# Reading a nanobody interface on a gp18 domain protein

An aspartate near the end of the target chain offers its negative charge to a tyrosine and a pair of arginines on the starting nanobody. The target is a cyanophage baseplate Pam3 plug gp18 domain-containing protein from Carnobacteriaceae, possibly just one domain of it. All structures and binding effects here are computed, and none is measured.

Target sequence: MKYNSYISFSAEEIPVKFEVKLGNDIFVLGINHNREFNFLTVDLFDVNKNSIVLGEKLLLRQPLFEGLVDSRLPAPTIIPYDNSNMEQRATILNICKTVFLYIDDGGV

Starting nanobody: QVQLQESGGGLVQAGSSLRLACAATGSLDSFYRVGWYRQAPGKQRGMVAIIRRSGSAYYADSVKGRFTISRDNAKNTVYLQMNSLKPEDTATYYCHARSIDDGGSDPDFADYWGQGTQVTVSS

A model of the two together, with the target as the first chain:
């Protein structure tokens, strides 16, 4: 994909929170690991650390935050994607290695 | 197959308003984002505004505060309200919609473009 960018972080840091610029606004993303069922989740906060979304599952090829109608959501889209085309799902073992959080900020 | 049809362009004087509409033949809910892009002669096509299914919108700096994107799901239509138009806004305006395609080893997108509508702003 010619115009791909992705969110850079270290899987070893999970659970992790970090700032990300999405469009004109700064947000805080939290990446967490649910050990009980072995999946990853995302939390979204505004710049003042107020929660917008908590515990959304990272699913391959599913744009984040699509099930919500909330004006606080960023317009750039975050899409978990498998660059290897060999993975079944996003896991603690493959995130930031073969599975990445792709940002679509309106480039074509 | 999805088709997008723009309307509402025209020739206006600086300071005027125009409202562009983009009608889709399929459901807008098929797309995770829809937007308006513009291209002036000799320039590359650039993003003007995008809107997600959620209603969240994002604007190019040059139009922020003057343009408003909105969507009407009942009419399967996306609008661009353009206020305080300037000669620099002169361009062909294109409607664009994007969904996820399930092919390939990278993020693949299905991109749909309208034919464009001309906006000309005279000084």
């Amino acid at each position: 994909m010619k115009y791909n960018s992705y969110i850079s972080f270290s899987a070893e840091e999970i659970p992790v929170k970090f700032e990300v610029k999405l469009g004109n606004d700064i947000f805080v993303l939290g990446i967490n690991h649910n050990r009980e069922f072995n999946f990853l989740t995302v939390d979204l906060f505004d710049v003042n650390k107020n929660s917008i979304v908590l515990g959304e599952k990272l699913l391959l090829r599913q744009p984040l935050f699509e099930g919500l109608v909330d004006s606080r959501l960023p317009a750039p889209t975050i899409i978990p994607y498998d660059n290897s085309n060999m993975e079944q799902r996003a896991t603690i073992l493959n995130i930031c290695k073969t599975v990445f959080l792709y940002i679509d900020d309106g480039g074509v | 197959q999805v088709q997008l049809q723009e309307s509402g362009g025209g020739l206006v004087q600086a300071g005027s308003s125009l409202r562009l509409a983009c009608a889709a033949t399929g459901s807008l809910d098929s797309f995770y984002r829809v937007g308006w892009y513009r291209q002036a002669p000799g320039k590359q096509r650039g993003m003007v505004a995008i809107i997600r299914r959620s209603g969240s919108a994002y604007y190019a700096d040059s139009v922020k505060g003057r343009f408003t994107i909105s969507r009407d799901n009942a009419k399967n239509t996306v609008y661009l309200q353009m206020n305080s138009l300037k000669p620099e806004d002169t361009a062909t305006y294109y409607c664009h919609a994007r969904s996820i395609d399930d092919g390939g080893s990278d993020p693949d997108f299905a991109d749909y473009w309208g034919q464009g509508t001309q906006v000309t702003v005279s000084s």

Numbering runs sequentially along each chain, with no antibody scheme, and the aspartate is target D104. Mutations always belong to the binder. Each mutant is built on and compared with the best design so far, and its mutations are kept only if it improves on that design.

## S105→N

Problem: In the computational model, does S105→N tighten or loosen the complex?

Solution: Neither; the modelled complex is about as stable as before. This CDR3 serine only grazes target Y81, D82 and N83, and asparagine similarly grazes Y81, N83 and N85. One small polar residue seems as good as the other at this edge, so serine stays.

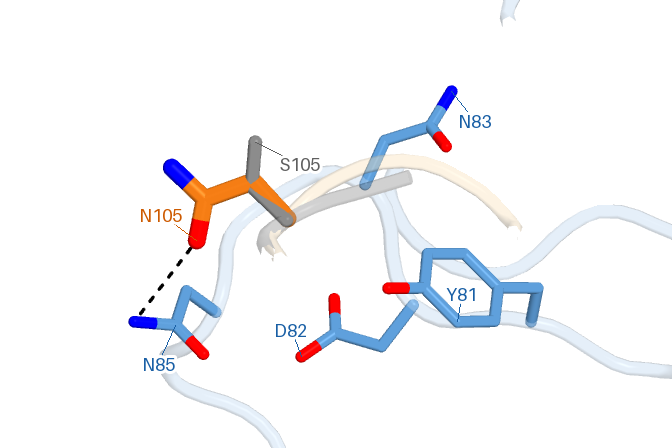
S105→N near target Y81, D82, N83 and N85, with the old side chain gray, the new one orange and target residues blue. These views use one predicted model apiece and draw its polar contacts as dashes; the text follows the consensus of the predictions, so the two can differ.

## I100→E + S105→T

Problem: Is I100→E + S105→T a predicted gain, loss or neutral change for binding?

Solution: A large predicted loss. The mutant cannot be placed reliably on the target. Binder I100, in CDR3, rests against target P63 and I79, a nonpolar surface that probably suits a carboxylate poorly. Threonine at the peripheral position 105 looks milder, but the two effects are not separated.

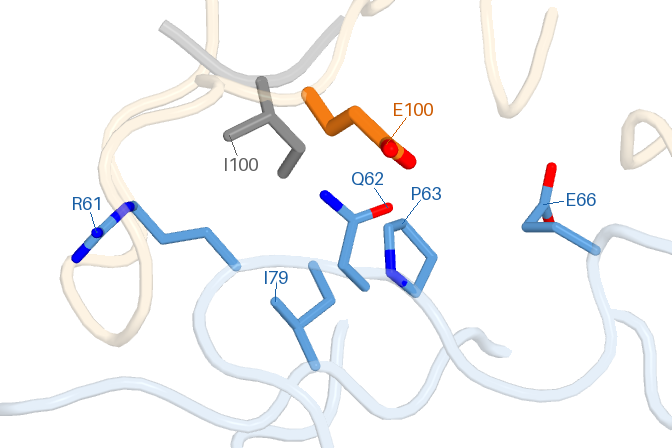
I100→E laid onto the earlier design's pose, near target R61, P63 and I79.

## S54→R + Y58→F + P107→L

Problem: Does S54→R + Y58→F + P107→L strengthen or weaken the modelled complex?

Solution: It strengthens the modelled complex, and all three mutations carry forward. In CDR2, the ring at 58 loses its hydroxyl and moves from target G23 and N24 to L73, P74 and A75, a plausible hydrophobic match. Binder R54 makes only glancing contact, while L107 meets target Y81 and Y102 as proline does.

Elsewhere, binder R52 trades a hydrogen bond to the backbone of target L64 for bonds to A75 and P76, and binder R33 loses its salt bridge to target D104. No single mutation can claim the gain.

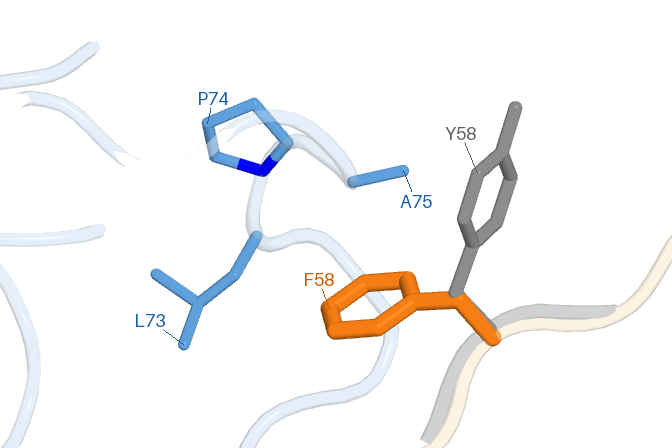
Y58→F beside target L73, P74 and A75, with the old binder laid onto the new pose.

## R54→F + G104→L + L107→N

Problem: Assume R54→F + G104→L + L107→N is introduced. Is binding predicted to drop?

Solution: Yes, it is predicted to drop sharply. Binder F54 leans on target E66, but L104 finds no lasting partner. Binder N107 gives up leucine's contacts with target Y81 and Y102 and merely brushes K2. Losing that nonpolar cover may be costly, as may replacing a flexible CDR3 glycine.

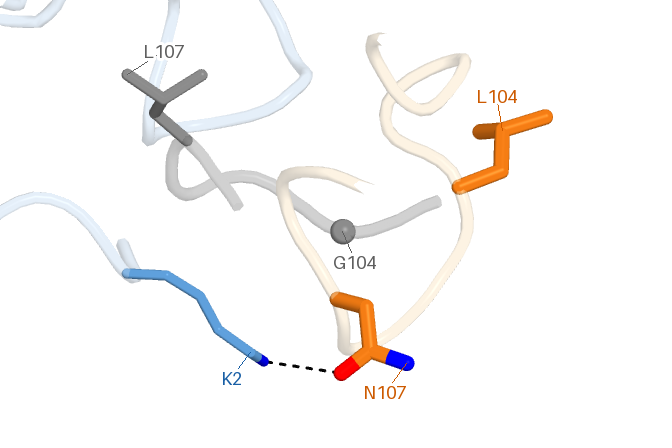
L107→N and G104→L with target K2, the old binder laid onto the new pose.

## Y32→F + D102→R + S105→N

Problem: In the model, does Y32→F + D102→R + S105→N tighten or loosen the complex?

Solution: It loosens the modelled complex greatly. In CDR1, F32 keeps tyrosine's contacts with target P63, T77 and I79 but cannot hydrogen-bond to D104. Binder D102 lies against target R61, and arginine loses that contact, perhaps through repulsion. Binder N105 touches target N85 and was neutral alone earlier, so suspicion falls on the other two.

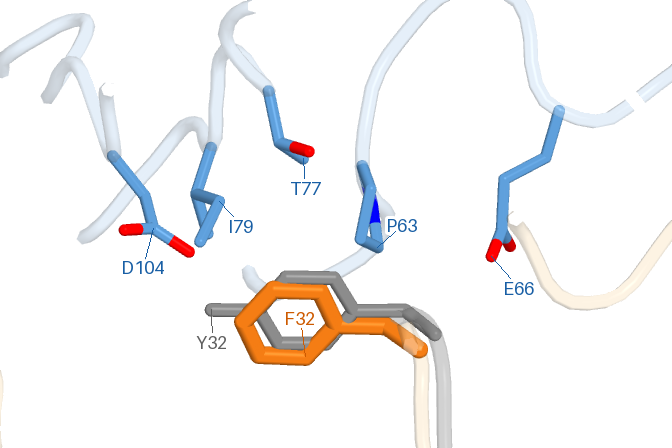
Y32→F among target P63, T77, I79 and D104.

## F109→W

Problem: How should F109→W be labelled for predicted binding: gain, loss or neutral?

Solution: A predicted loss. In CDR3, F109 lies against target I79 and D104, whereas tryptophan keeps only D104. The larger ring apparently fits less well against the isoleucine.

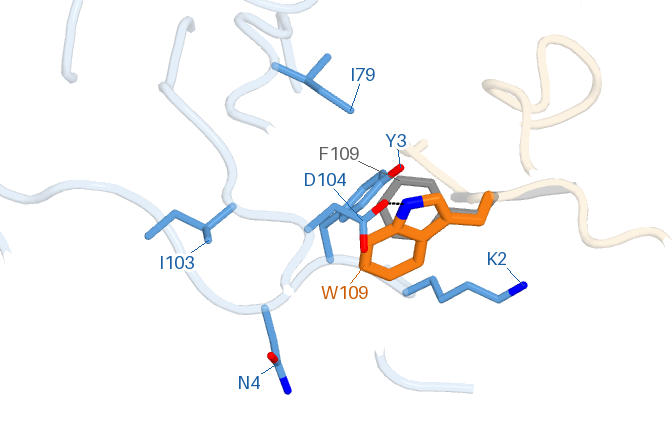
F109→W near target Y3, I79 and D104.

## R52→E

Problem: Is R52→E expected to strengthen or weaken the complex?

Solution: It is expected to weaken it greatly. This CDR2 arginine donates hydrogen bonds to the backbone of target P74, A75 and P76. Glutamate cannot donate to those carbonyls and bonds to target T77 instead. Its negative charge, near target E66, may add to the cost.

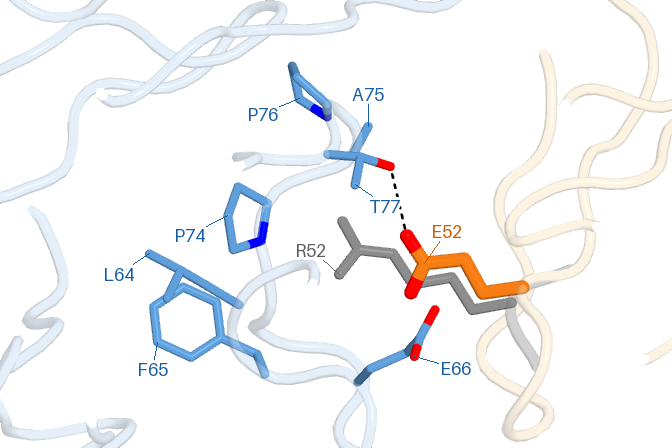
R52→E beside target E66, P74, A75, P76 and T77.

## F109→H

Problem: Assume F109→H is introduced. Is binding predicted to drop?

Solution: Yes, steeply, and the model finds no dependable docking arrangement. Histidine is smaller and more polar than the phenylalanine that covers target I79. Together with the tryptophan result, this suggests that both ring size and nonpolar character matter.

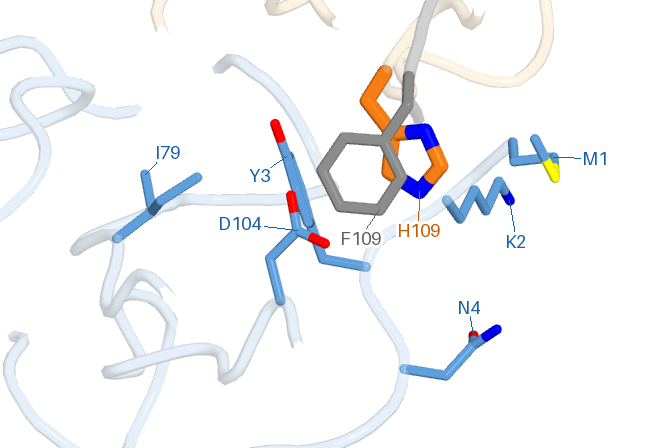
F109→H near target Y3, I79 and D104.

## R33→M + D102→L

Problem: Computationally, does R33→M + D102→L tighten or loosen the complex?

Solution: It loosens the computed complex considerably. In CDR1, M33 still touches target G106 but loses arginine's hydrogen bond to the A75 backbone. Binder L102 still touches target R61 but offers no opposite charge. Either loss of polar chemistry could be responsible.

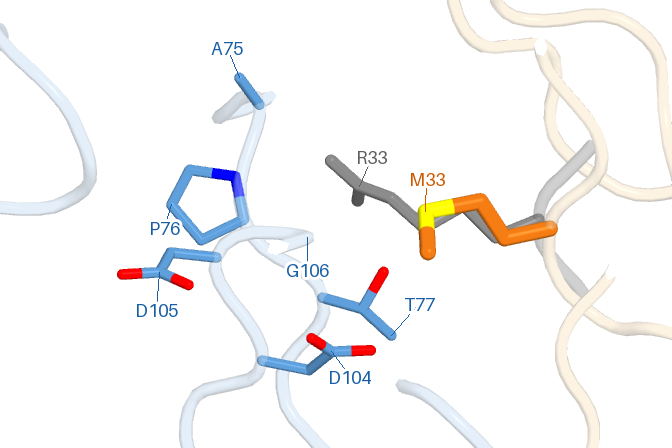
R33→M near target A75, D104 and G106.

## R54→D + F58→Y + S105→N

Problem: Does R54→D + F58→Y + S105→N count as a predicted gain, loss or neutral change?

Solution: A large predicted loss. Binder D54 gains a hydrogen bond to target G67, and N105 bonds to target Y81 and N85. However, Y58 keeps only target A75, losing L73 and P74, while binder Y32 leaves target P63 and binder R98 loses its bond to target G107. The new bonds seem not to repay these losses.

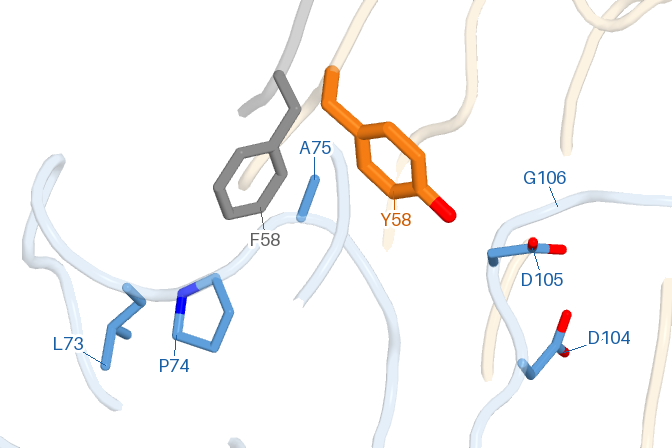
F58→Y beside target L73, P74 and A75.

## R33→K + R53→K + D106→E

Problem: Does R33→K + R53→K + D106→E strengthen or weaken the predicted complex?

Solution: It weakens the predicted complex, although every charge is preserved. Binder K33 forms a salt bridge with target D104 but loses A75 and G106. In CDR2, K53 touches target E66 without arginine's salt bridge, and binder E106 stays peripheral. Lysine may lack the reach and broad bonding group these positions use.

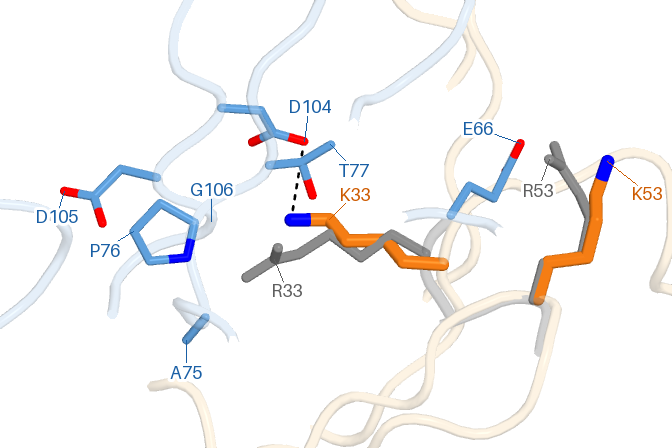
R33→K and R53→K near target E66, A75, D104 and G106.

## S56→G + D106→Y

Problem: Assume S56→G + D106→Y is introduced. Is binding predicted to drop?

Solution: No, it is predicted to rise, and both mutations carry forward. In CDR3, D106 only skims target Y81 and N83, while tyrosine settles against K2, perhaps using the lysine's nonpolar stem. In CDR2, G56 gives up serine's hydrogen bonds to the backbone of target L68 and D70. Binder R33 regains its salt bridge to target D104, though binder R98 and W113 lose contacts. Credit belongs to the pair.

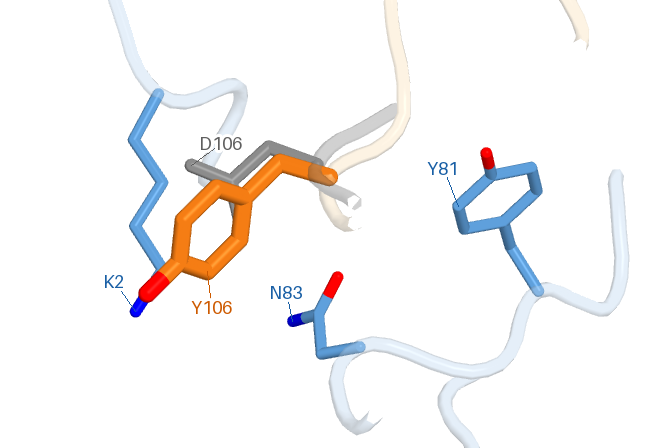
D106→Y near target K2, Y81 and N83.

## R54→G

Problem: In the model, does R54→G tighten or loosen the complex?

Solution: It tightens the modelled complex, and this mutant becomes the best design so far. Arginine lies against target E66 and G67, whereas glycine forms a backbone-to-backbone hydrogen bond with E66. Removing the side chain probably lets CDR2 adopt the shape that bond requires.

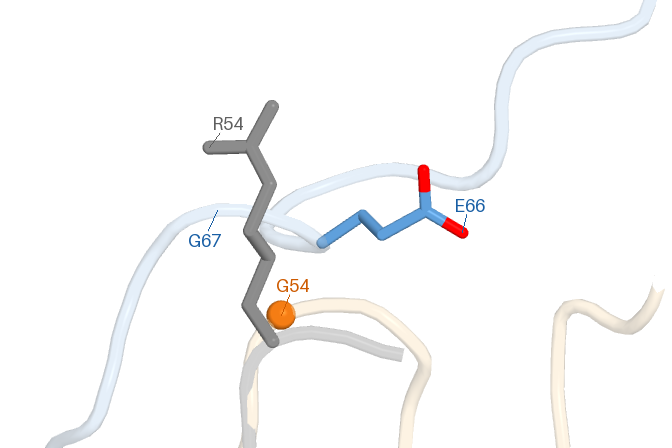
R54→G beside target E66 and G67.

## F58→I + G104→R + F109→R

Problem: Which predicted label fits F58→I + G104→R + F109→R: gain, loss or neutral?

Solution: A large predicted loss, with no trustworthy placement on the target. The mutant removes the ring covering target L73, P74 and A75, and puts a charge where F109 meets target Y3 and I79. It also replaces a glycine near target Y81 and N85. Any of these could disrupt the fit.

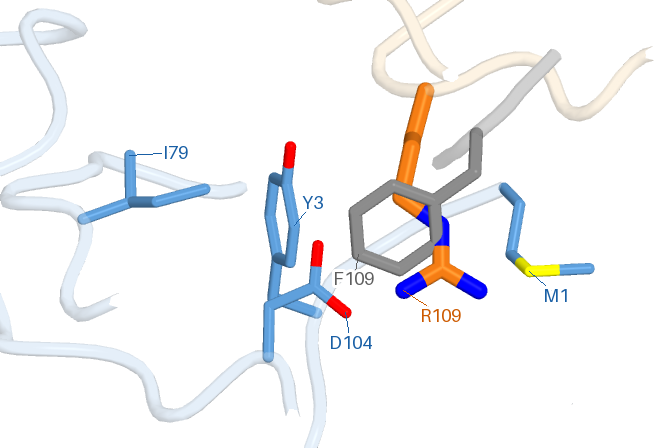
F109→R near target M1, Y3, I79 and D104.

## F58→Y + S105→P + Y106→D

Problem: Is F58→Y + S105→P + Y106→D expected to strengthen or weaken the complex?

Solution: It is expected to weaken it substantially. Binder Y58 keeps target L73, P74 and A75 and adds a hydrogen bond to P74. Binder P105 meets target S84 and N85, and D106 still touches target K2. These contacts do not explain the decline. A possible cause lies with binder R52, which loses its bonds to target A75 and P76 while gaining one to L64.

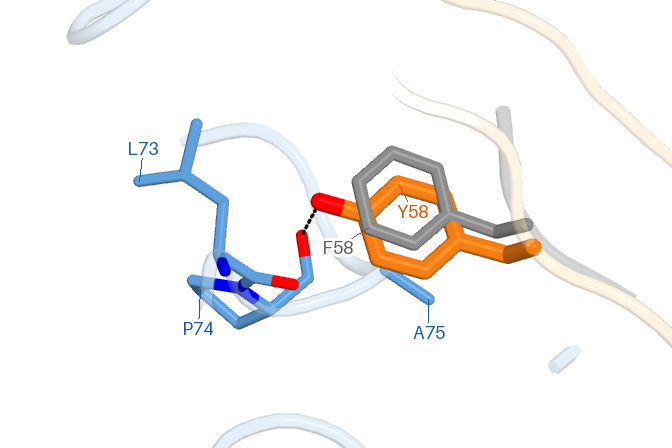
F58→Y against target L73, P74 and A75.

## F58→Y

Problem: Assume F58→Y is introduced alone. Is binding predicted to drop?

Solution: Yes, it is predicted to drop sharply. Tyrosine retains target A75 but loses L73 and P74, and here the added hydroxyl is the only chemical change. The previous mutant keeps those contacts and still fares badly, so lost packing may be only part of the explanation. The hydroxyl seems hard to accommodate without disturbing the ring or its neighbors.

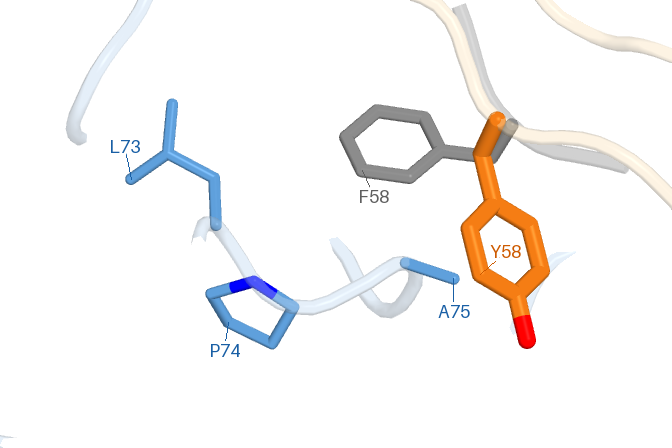
F58→Y alone, with target L73, P74 and A75.

## What this target wants

The best design overall carries S54→G + S56→G + Y58→F + D106→Y + P107→L. It is predicted to bind far better than the starting nanobody, with a confidently modelled interface.

Final nanobody: QVQLQESGGGLVQAGSSLRLACAATGSLDSFYRVGWYRQAPGKQRGMVAIIRRGGGAFYADSVKGRFTISRDNAKNTVYLQMNSLKPEDTATYYCHARSIDDGGSYLDFADYWGQGTQVTVSS

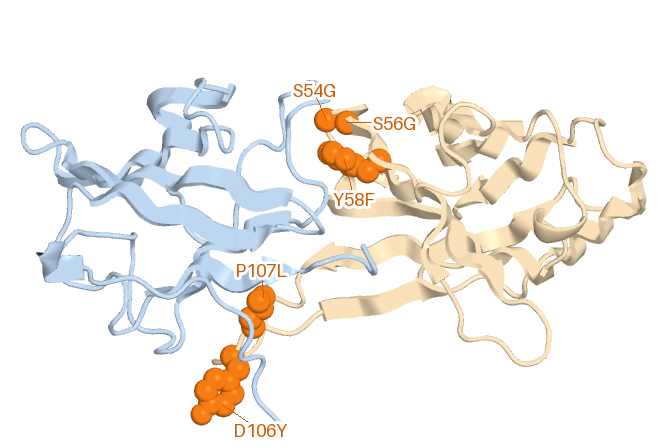
The whole final complex, with the target pale blue, the binder pale orange and side chains that differ from the start as orange spheres.

The clearest preferences come from single mutations. The predictions favor arginine at binder 52 for the backbone of target P74 to P76, and glycine at 54 for a backbone bond to target E66. They favor phenylalanine both at 58, over target L73 to A75, and at 109, against target Y3 and I79.

Combined mutations and modelled contacts give softer support to the rest. Binder Y32, R33 and R98 supply a hydroxyl and positive charges to target D104, binder R53 pairs with target E66, and binder D102 pairs with target R61. Binder I100 and L107 cover target I79 and Y81 with nonpolar side chains, and binder Y106 meets target K2.

The predictions argue against an acid at binder 52, a hydroxyl on the ring at 58, and a larger or more polar ring at 109. More tentatively, they discourage polar replacements at 100 and 107, and lysine in place of the arginines at 33 and 53.